A binder for this site on a RelE/StbE family mRNA interferase, the toxin of a type II toxin-antitoxin system, faces a mixed chemical problem. It must cover nonpolar side chains while offering partners to the nearby charges and backbone groups that it takes away from water.

Target sequence: MQEIRYTSRFKLSAGTIWSFAKKIDKLLMDAVSLLAVDEALPRSYFDHELTGEWKDFRDCHLRPDLILIYRKPDDNRLELVRLGSHSEIGF

Starting minibinder, 67 residues: QNKSMRIEMPVKTKNGPVLLGFEASSIGDLRWLLRLLKRIRKHPKVTKESRKEIKRNIKKLEKKIAQ

The predicted pose of the binder on its target:
């Protein structure tokens, strides 16, 4: 079973998806549509594993200061965890 | 009208199976999910079998949105 989940923090960080500026909505849709079919993200996203307290989570850059934090708990699941700038996420 | 909806559907790709789960709680969530499903349905790595399942869920979403 794979589940795309929106954590309460993800919704708070991003606001509601439909209330986002069209540019941010498109960036998110582009990334999620690839992740949802288990496609590799383009190199320009700088997709990478996080360490420390974020162990097992991944970070990709939708733009230079707009980060999507997500994880794949197994080969079949995708969780959208956080969306925001470095300062909003607390990096 | 109740716009909340939970969808779970399998999507078989050339990279293996993916089970997509969504919890939508607003009309905006439903419309975003509808756009995502329409895009995934066209993806070349998605099997014909899974495209039929995606189409069925698109119809469910459109019906729910119209309510």
């Amino acid at each position: 079973m794979q589940e795309i989940r929106y954590t309460s923090r993800f919704k708070l960080s991003a606001g509601t998806i439909w209330s986002f500026a069209k540019k941010i909505d498109k960036l998110l849709m582009d990334a999620v549509s690839l992740l949802a079919v288990d496609e590799a993200l383009p190199r320009s996203y700088f997709d990478h594993e996080l360490t420390g307290e974020w162990k097992d989570f991944r970070d990709c850059h939708l733009r230079p200061d707009l980060i999507l934090i997500y994880r794949k708990p197994d080969d079949n699941r995708l969780e959208l965890v956080r969306l925001g700038s470095h300062s909003e996420i607390g990096f | 009208q109740n716009k909340s909806m939970r969808i779970e559907m399998p999507v078989k790709t050339k990279n293996g199976p993916v089970l997509l789960g969504f919890e939508a709680s607003s009309i905006g969530d439903l419309r975003w999910l509808l756009r995502l499903l329409k895009r995934i349905r066209k993806h070349p790595k998605v099997t014909k079998e899974s495209r039929k399942e995606i189409k069925r869920n698109i119809k469910k979403l459109e019906k729910k949105i119209a309510q």

At the outset, the binder's second strand pairs with the target's N-terminal strand, and its first helix lies along the target helix bearing Met29 and Val32. All structures and effects on binding described here come from computational prediction, not from laboratory tests. Each variant is made from the best design so far, called the current lead.

## Variant 1: L20Y

In which direction, if any, does L20Y move binding? Predicted binding stays about level, so the starting design remains the current lead.

In the binder's second strand, Leu20 rests against target Ile4 and Ala36 and makes a backbone hydrogen bond with target Gln2. Tyrosine lies against target Glu3 instead, and binder Asn15 loses its bond to the backbone of target Asp38. The contacts do not explain why these losses are tolerated.

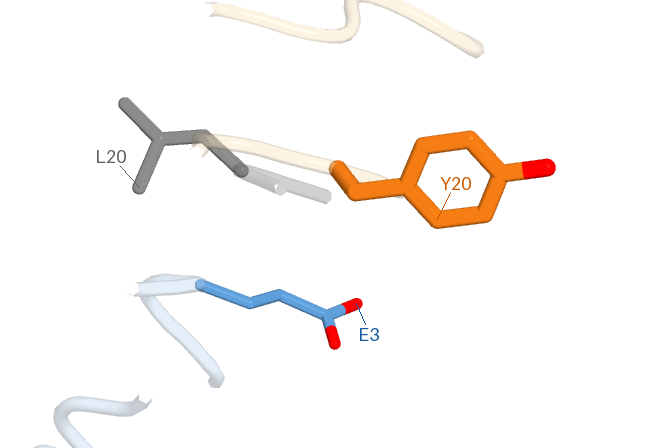
L20Y beside target Glu3, with the old binder laid onto the new pose, the old side chain gray, the new one orange and target residues blue. The close-ups each come from a single predicted structure, whose polar contacts are dashed; the description keeps to bonds found in a majority of the models.

## Variant 2: V11I, P17T and L19G

Which binds more tightly, the current lead or the variant with V11I, P17T and L19G? The variant does, by prediction, and all three substitutions are carried forward.

Binder Gly19 gives up leucine's contact with target Met1 but extends its backbone hydrogen bonding from target Gln2 and Glu3 to include Ile4 and Asn76. Binder Thr17 now meets that methionine, while Ile11, in the first strand, grazes target Ala36 and Val37. Removing bulk may let the backbones approach, though no substitution can be credited alone.

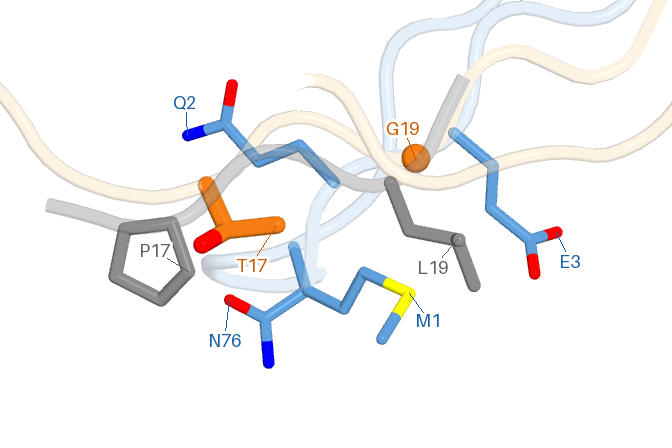
L19G and P17T with target Met1, Gln2, Glu3 and Asn76.

## Variant 3: G21P

Is G21P expected to keep, gain or lose binding? It is expected to lose binding and is set aside.

Gly21, in the binder's second strand, hydrogen-bonds to the backbone of target Ile4 and Arg5. Proline merely leans on target Glu3 and Ile4, and binder Asn15 also loses its bonds to the target backbone. Proline has no amide hydrogen to donate, which probably matters while this position takes part in strand pairing.

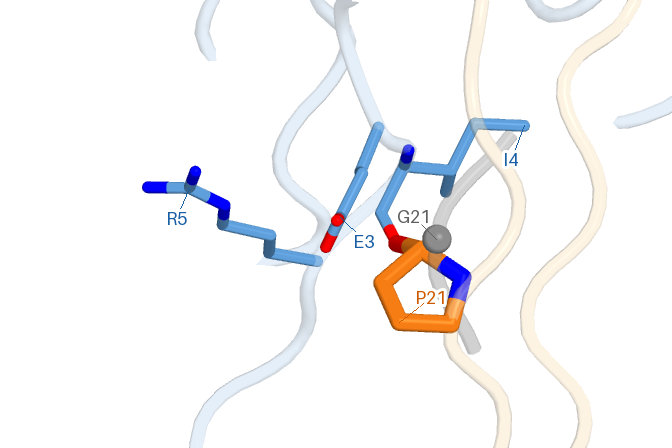
G21P with target Glu3, Ile4 and Arg5.

## Variant 4: T13S

How does T13S compare with the current lead in affinity? It comes out ahead in the prediction and becomes the current lead.

Losing a methyl group lightens this binder loop residue's contact with target Val37, while nearby binder Asn15 settles against target Asp38. The smaller side chain may allow the loop to seat more comfortably.

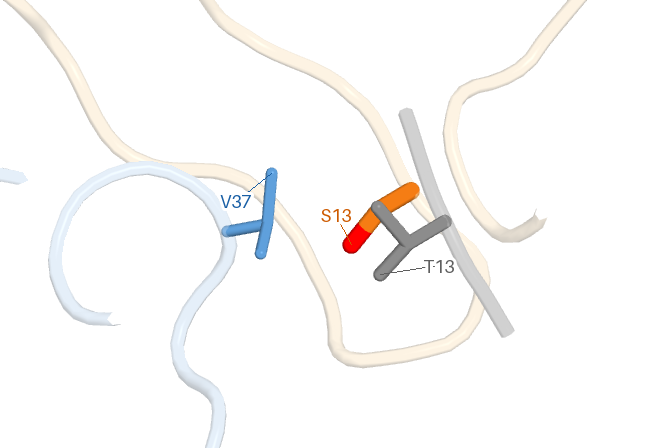
T13S beside target Val37.

## Variant 5: E8H and K45R

Are E8H and K45R together deleterious? Yes, predicted binding weakens, and neither is kept.

Binder position 8, in the first strand, has no lasting target contact in either form. In a binder loop, Arg45 preserves lysine's salt bridge to target Glu39 but loses the packing against it, and the binder shifts. Either substitution could be responsible.

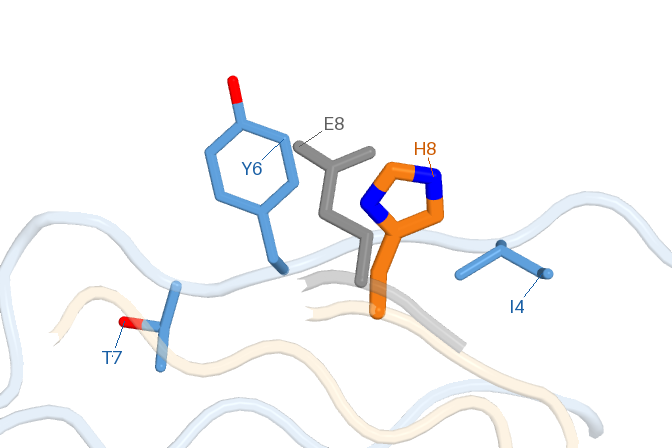
E8H with target Ile4, Tyr6 and Thr7.

## Variant 6: I11V and F22Y

Which way does binding move with I11V and F22Y? The prediction shows no clear movement, and the current lead stands.

Binder Val11 brushes target Ala36 and Val37 just as isoleucine does. Binder Phe22, in the second strand, has no consistent partner at this stage; tyrosine reaches target Phe10, while binder Arg35 loses its packing against target Met29. The gain and loss may cancel.

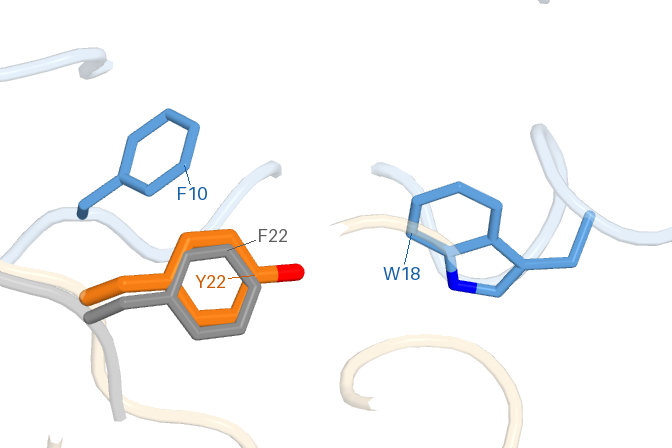
F22Y with target Phe10 and Trp18.

## Variant 7: F22M

Does F22M or the current lead hold the target more tightly? Neither; they look equivalent in the prediction, so binder Phe22 stays.

The flexible methionine only skims target Tyr6, and binder Glu23 gains a salt bridge with target Lys11. Such ion pairs compete with water, which may be why this one brings no evident benefit.

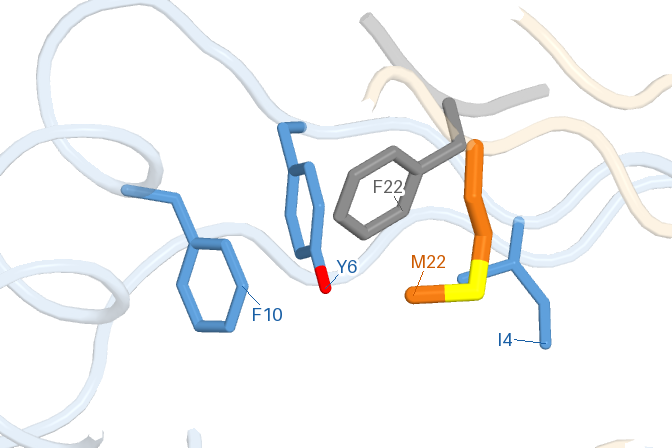
F22M with target Ile4, Tyr6 and Phe10.

## Variant 8: G21P

With T13S now in place, should G21P keep, gain or lose binding? It is predicted to gain, and the proline is carried forward.

In the current lead, binder Gly21 no longer holds the target steadily, so proline has no strand pairing to break there. Its ring rests against target Arg77, and the binder shifts, adding a salt bridge from its Glu8 to that arginine and a hydrogen bond from its His43 to target Glu39. The changed surroundings plausibly explain why the same substitution fares differently.

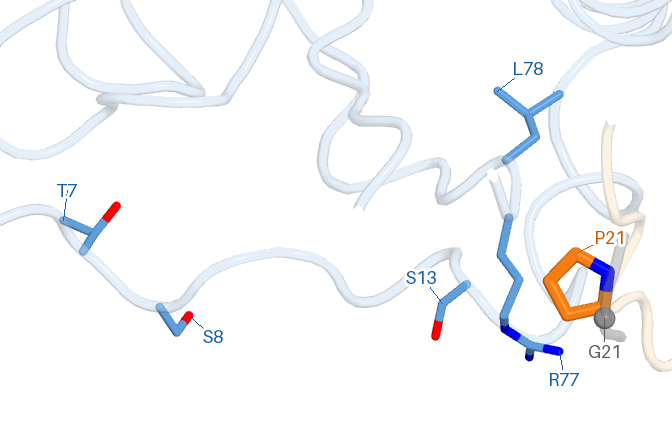
G21P with target Thr7, Ser8, Ser13, Arg77 and Leu78.

## Variant 9: H43R

How does the affinity of H43R compare with that of the current lead? It falls far short in the prediction, and the substitution is dropped.

Binder loop residue His43 fits against target Val37 and Glu39 and hydrogen-bonds to the latter. Arginine offers only a salt bridge to that glutamate, and the shifted binder loses strand hydrogen bonds to target Asn76 and Leu78. The compact ring seems to matter more than a complementary charge.

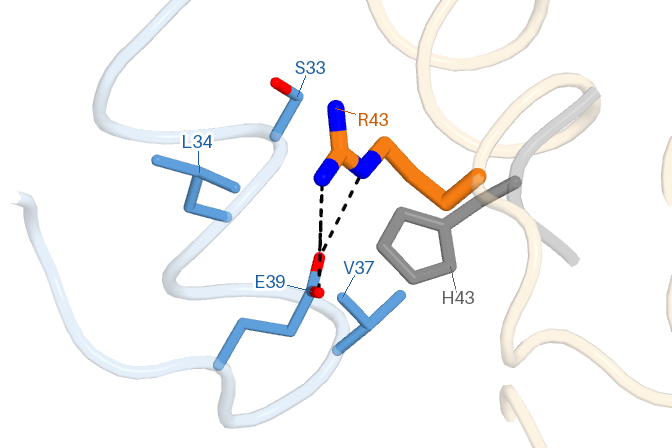
H43R with target Ser33, Leu34, Val37 and Glu39.

## Variant 10: E23Y

Does E23Y harm binding? Yes, the predicted harm is large, and binder Glu23 is retained.

Neither side chain at this second-strand position engages the target steadily. Yet the binder moves, losing its salt bridge to target Arg77 and the contact between its Leu20 and target Ala36. The effect appears indirect, since local contacts do not account for it.

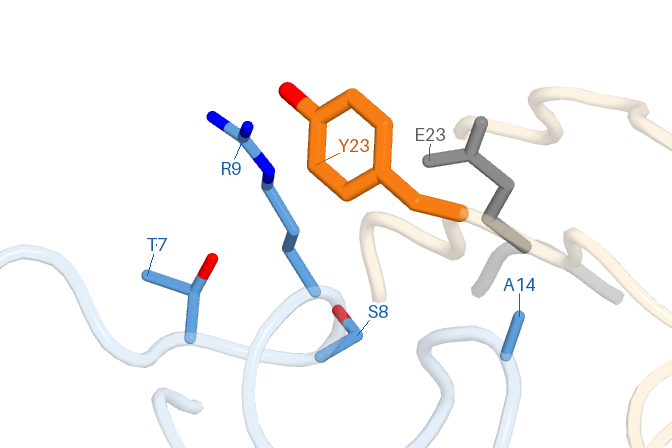
E23Y with target Thr7, Ser8, Arg9 and Ala14.

## Variant 11: D29I

In which direction does D29I take binding? Sharply downward, according to the prediction, so the current lead is unchanged.

Asp29, in the binder's first helix, touches and hydrogen-bonds to target Trp18. Isoleucine contacts target Lys11 and Trp18, but its side chain cannot hydrogen-bond, and the binder adopts a different pose. This suggests that the position needs a polar group.

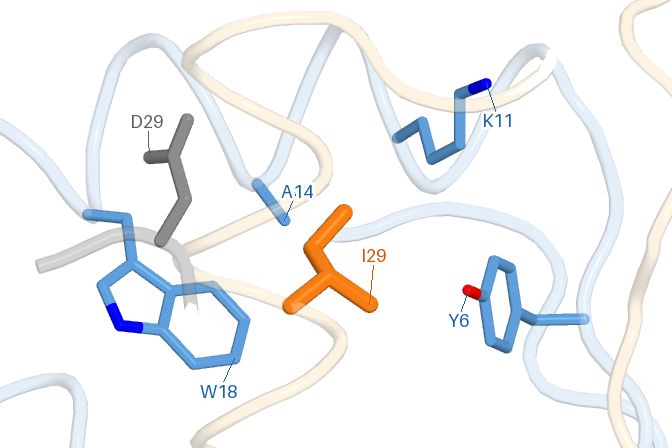
D29I with target Tyr6, Lys11, Ala14 and Trp18, the old binder laid onto the new pose.

## Variant 12: S13K and E23K

Which is the tighter binder, the variant with S13K and E23K or the current lead? The current lead is, by a wide predicted margin, and it stays.

Binder Lys13 trades serine's light touch on target Val37 for a salt bridge with target Asp38, while binder position 23 still lacks a steady partner. The binder docks differently. Added bulk or the swing toward positive charge could be the cause, and the two substitutions cannot be separated.

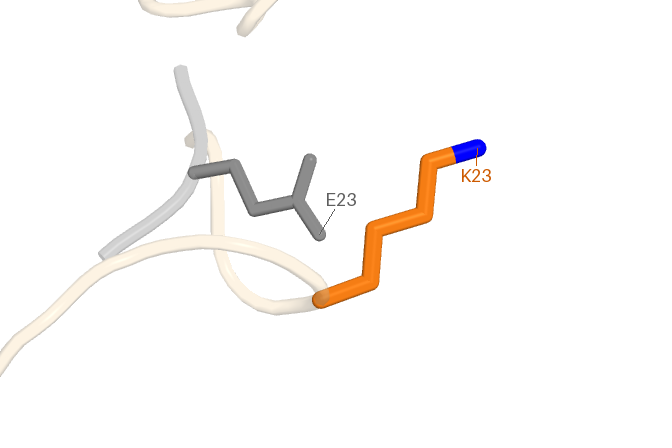
E23K, with the old binder laid onto the new pose and no target residue near enough to draw.

## Variant 13: N15I

Is N15I likely to keep, gain or lose binding? A large loss is predicted, so binder Asn15 remains.

This loop asparagine hydrogen-bonds to the backbone of target Val37 and Asp38. Isoleucine can only press against target Val37 and Glu39, and as the binder shifts, its Thr17 and Gly19 lose their bonds to target Asn76. The amide probably anchors the loop and the strand that follows.

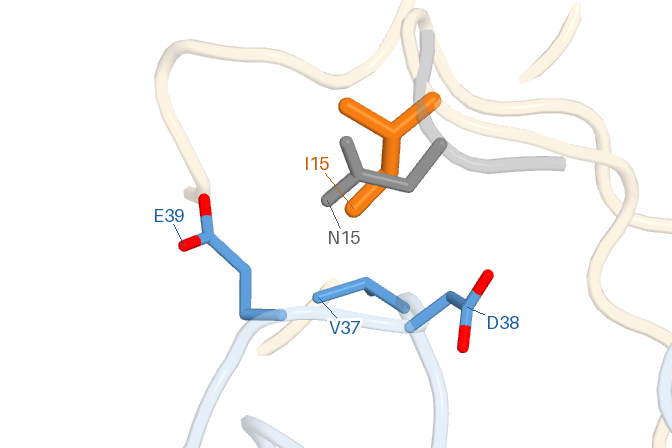
N15I with target Val37, Asp38 and Glu39.

## Variant 14: G19S and D29E

How does the variant with G19S and D29E compare in affinity? It closely matches the current lead in the prediction and is not adopted.

Binder Ser19 preserves the backbone pairing with target Asn76 and Leu78 and adds contact with Arg77. Binder Glu29 stays against target Trp18 but loses the hydrogen bond. That particular bond may be dispensable while the residue remains polar, or the serine may compensate.

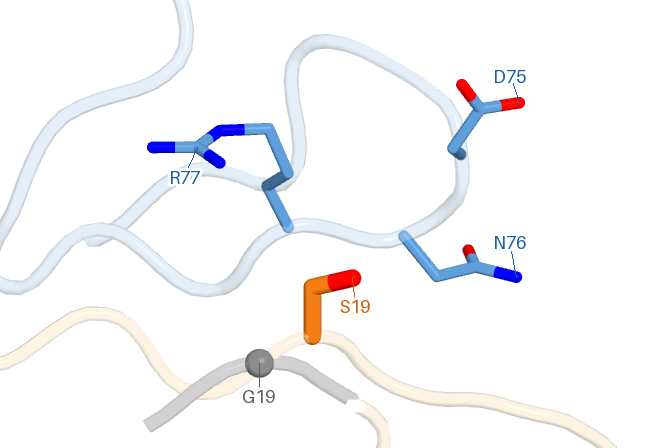
G19S with target Asp75, Asn76 and Arg77.

## Variant 15: I11L

Is I11L deleterious to binding? Yes, severely so in the prediction, and binder Ile11 is kept.

Leucine grazes target Met1 instead of Ala36 and Val37. The binder shifts, losing the bond from its Asn15 to target Val37 and the salt bridge to target Arg77. Isoleucine and the previously tolerated valine both branch at the beta carbon, which favors strands, so leucine may support the binder's own sheet less well.

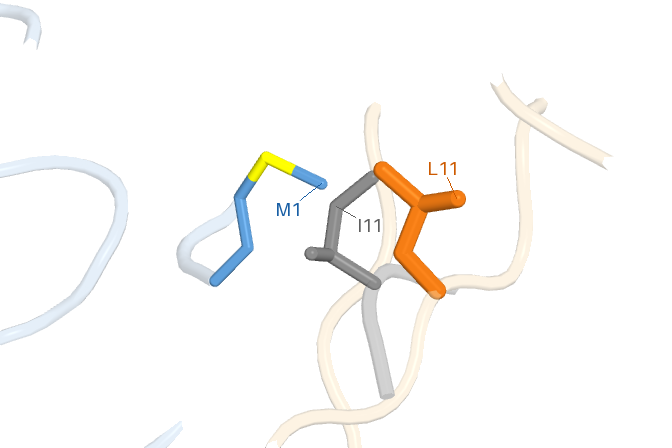
I11L beside target Met1, the old binder laid onto the new pose.

## Variant 16: K3Y and D29Q

Which way does binding go with K3Y and D29Q? Upward: predicted binding improves, and both substitutions are kept.

Binder Gln29 leaves aspartate's partner, target Trp18, to lie against target Leu12 and hydrogen-bond to its backbone. The pose adjusts, bringing binder Val18 against target Val37. Binder loop position 3 has no lasting target contact before or after, so the longer, neutral glutamine is the more apparent explanation, although its effect is not isolated.

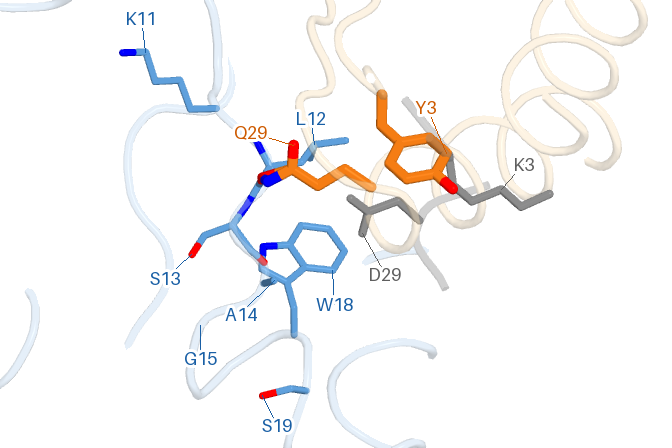
D29Q and K3Y with target residues including Lys11, Leu12 and Trp18.

## What the target asks of a binder

The best design overall is variant 16, predicted to bind far better than the start. It carries K3Y, V11I, T13S, P17T, L19G, G21P and D29Q.

Final sequence: QNYSMRIEMPIKSKNGTVGLPFEASSIGQLRWLLRLLKRIRKHPKVTKESRKEIKRNIKKLEKKIAQ

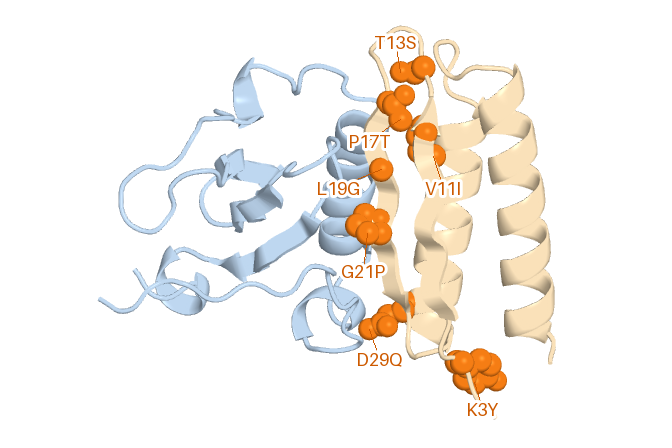
The whole final complex, with the target pale blue, the binder pale orange and side chains that differ from the start as orange spheres.

The predictions favor a binder strand that pairs with the backbone of target Asn76 and Leu78, using a small residue at binder position 19. Around it, nonpolar binder Val18, Leu20 and Phe22 cover a patch including target Val32, Ala36, Val37, Leu78 and Leu80. Binder Pro21 fits against target Arg77, but is favored only where its position is free of strand pairing.

On the binder's helix, Trp32 and Leu36 cover target Met29 and Val32, while binder Arg35 and Arg39 pair with target Asp25 and Asp30. These positions are never varied, so their importance is inferred from contacts alone. The variants point to a polar side chain at binder position 29, a hydrogen-bonding amide at 15, a small residue at 13 and a beta-branched one at 11. They also favor binder His43, which joins Lys45 in holding target Glu39.

The predictions argue against replacing the binder's polar residues at 15 and 29 with hydrocarbon, or trading a close fit for a new salt bridge. They also counsel care at binder positions 11 and 23, where a substitution can displace the whole binder despite little or no direct contact with the target.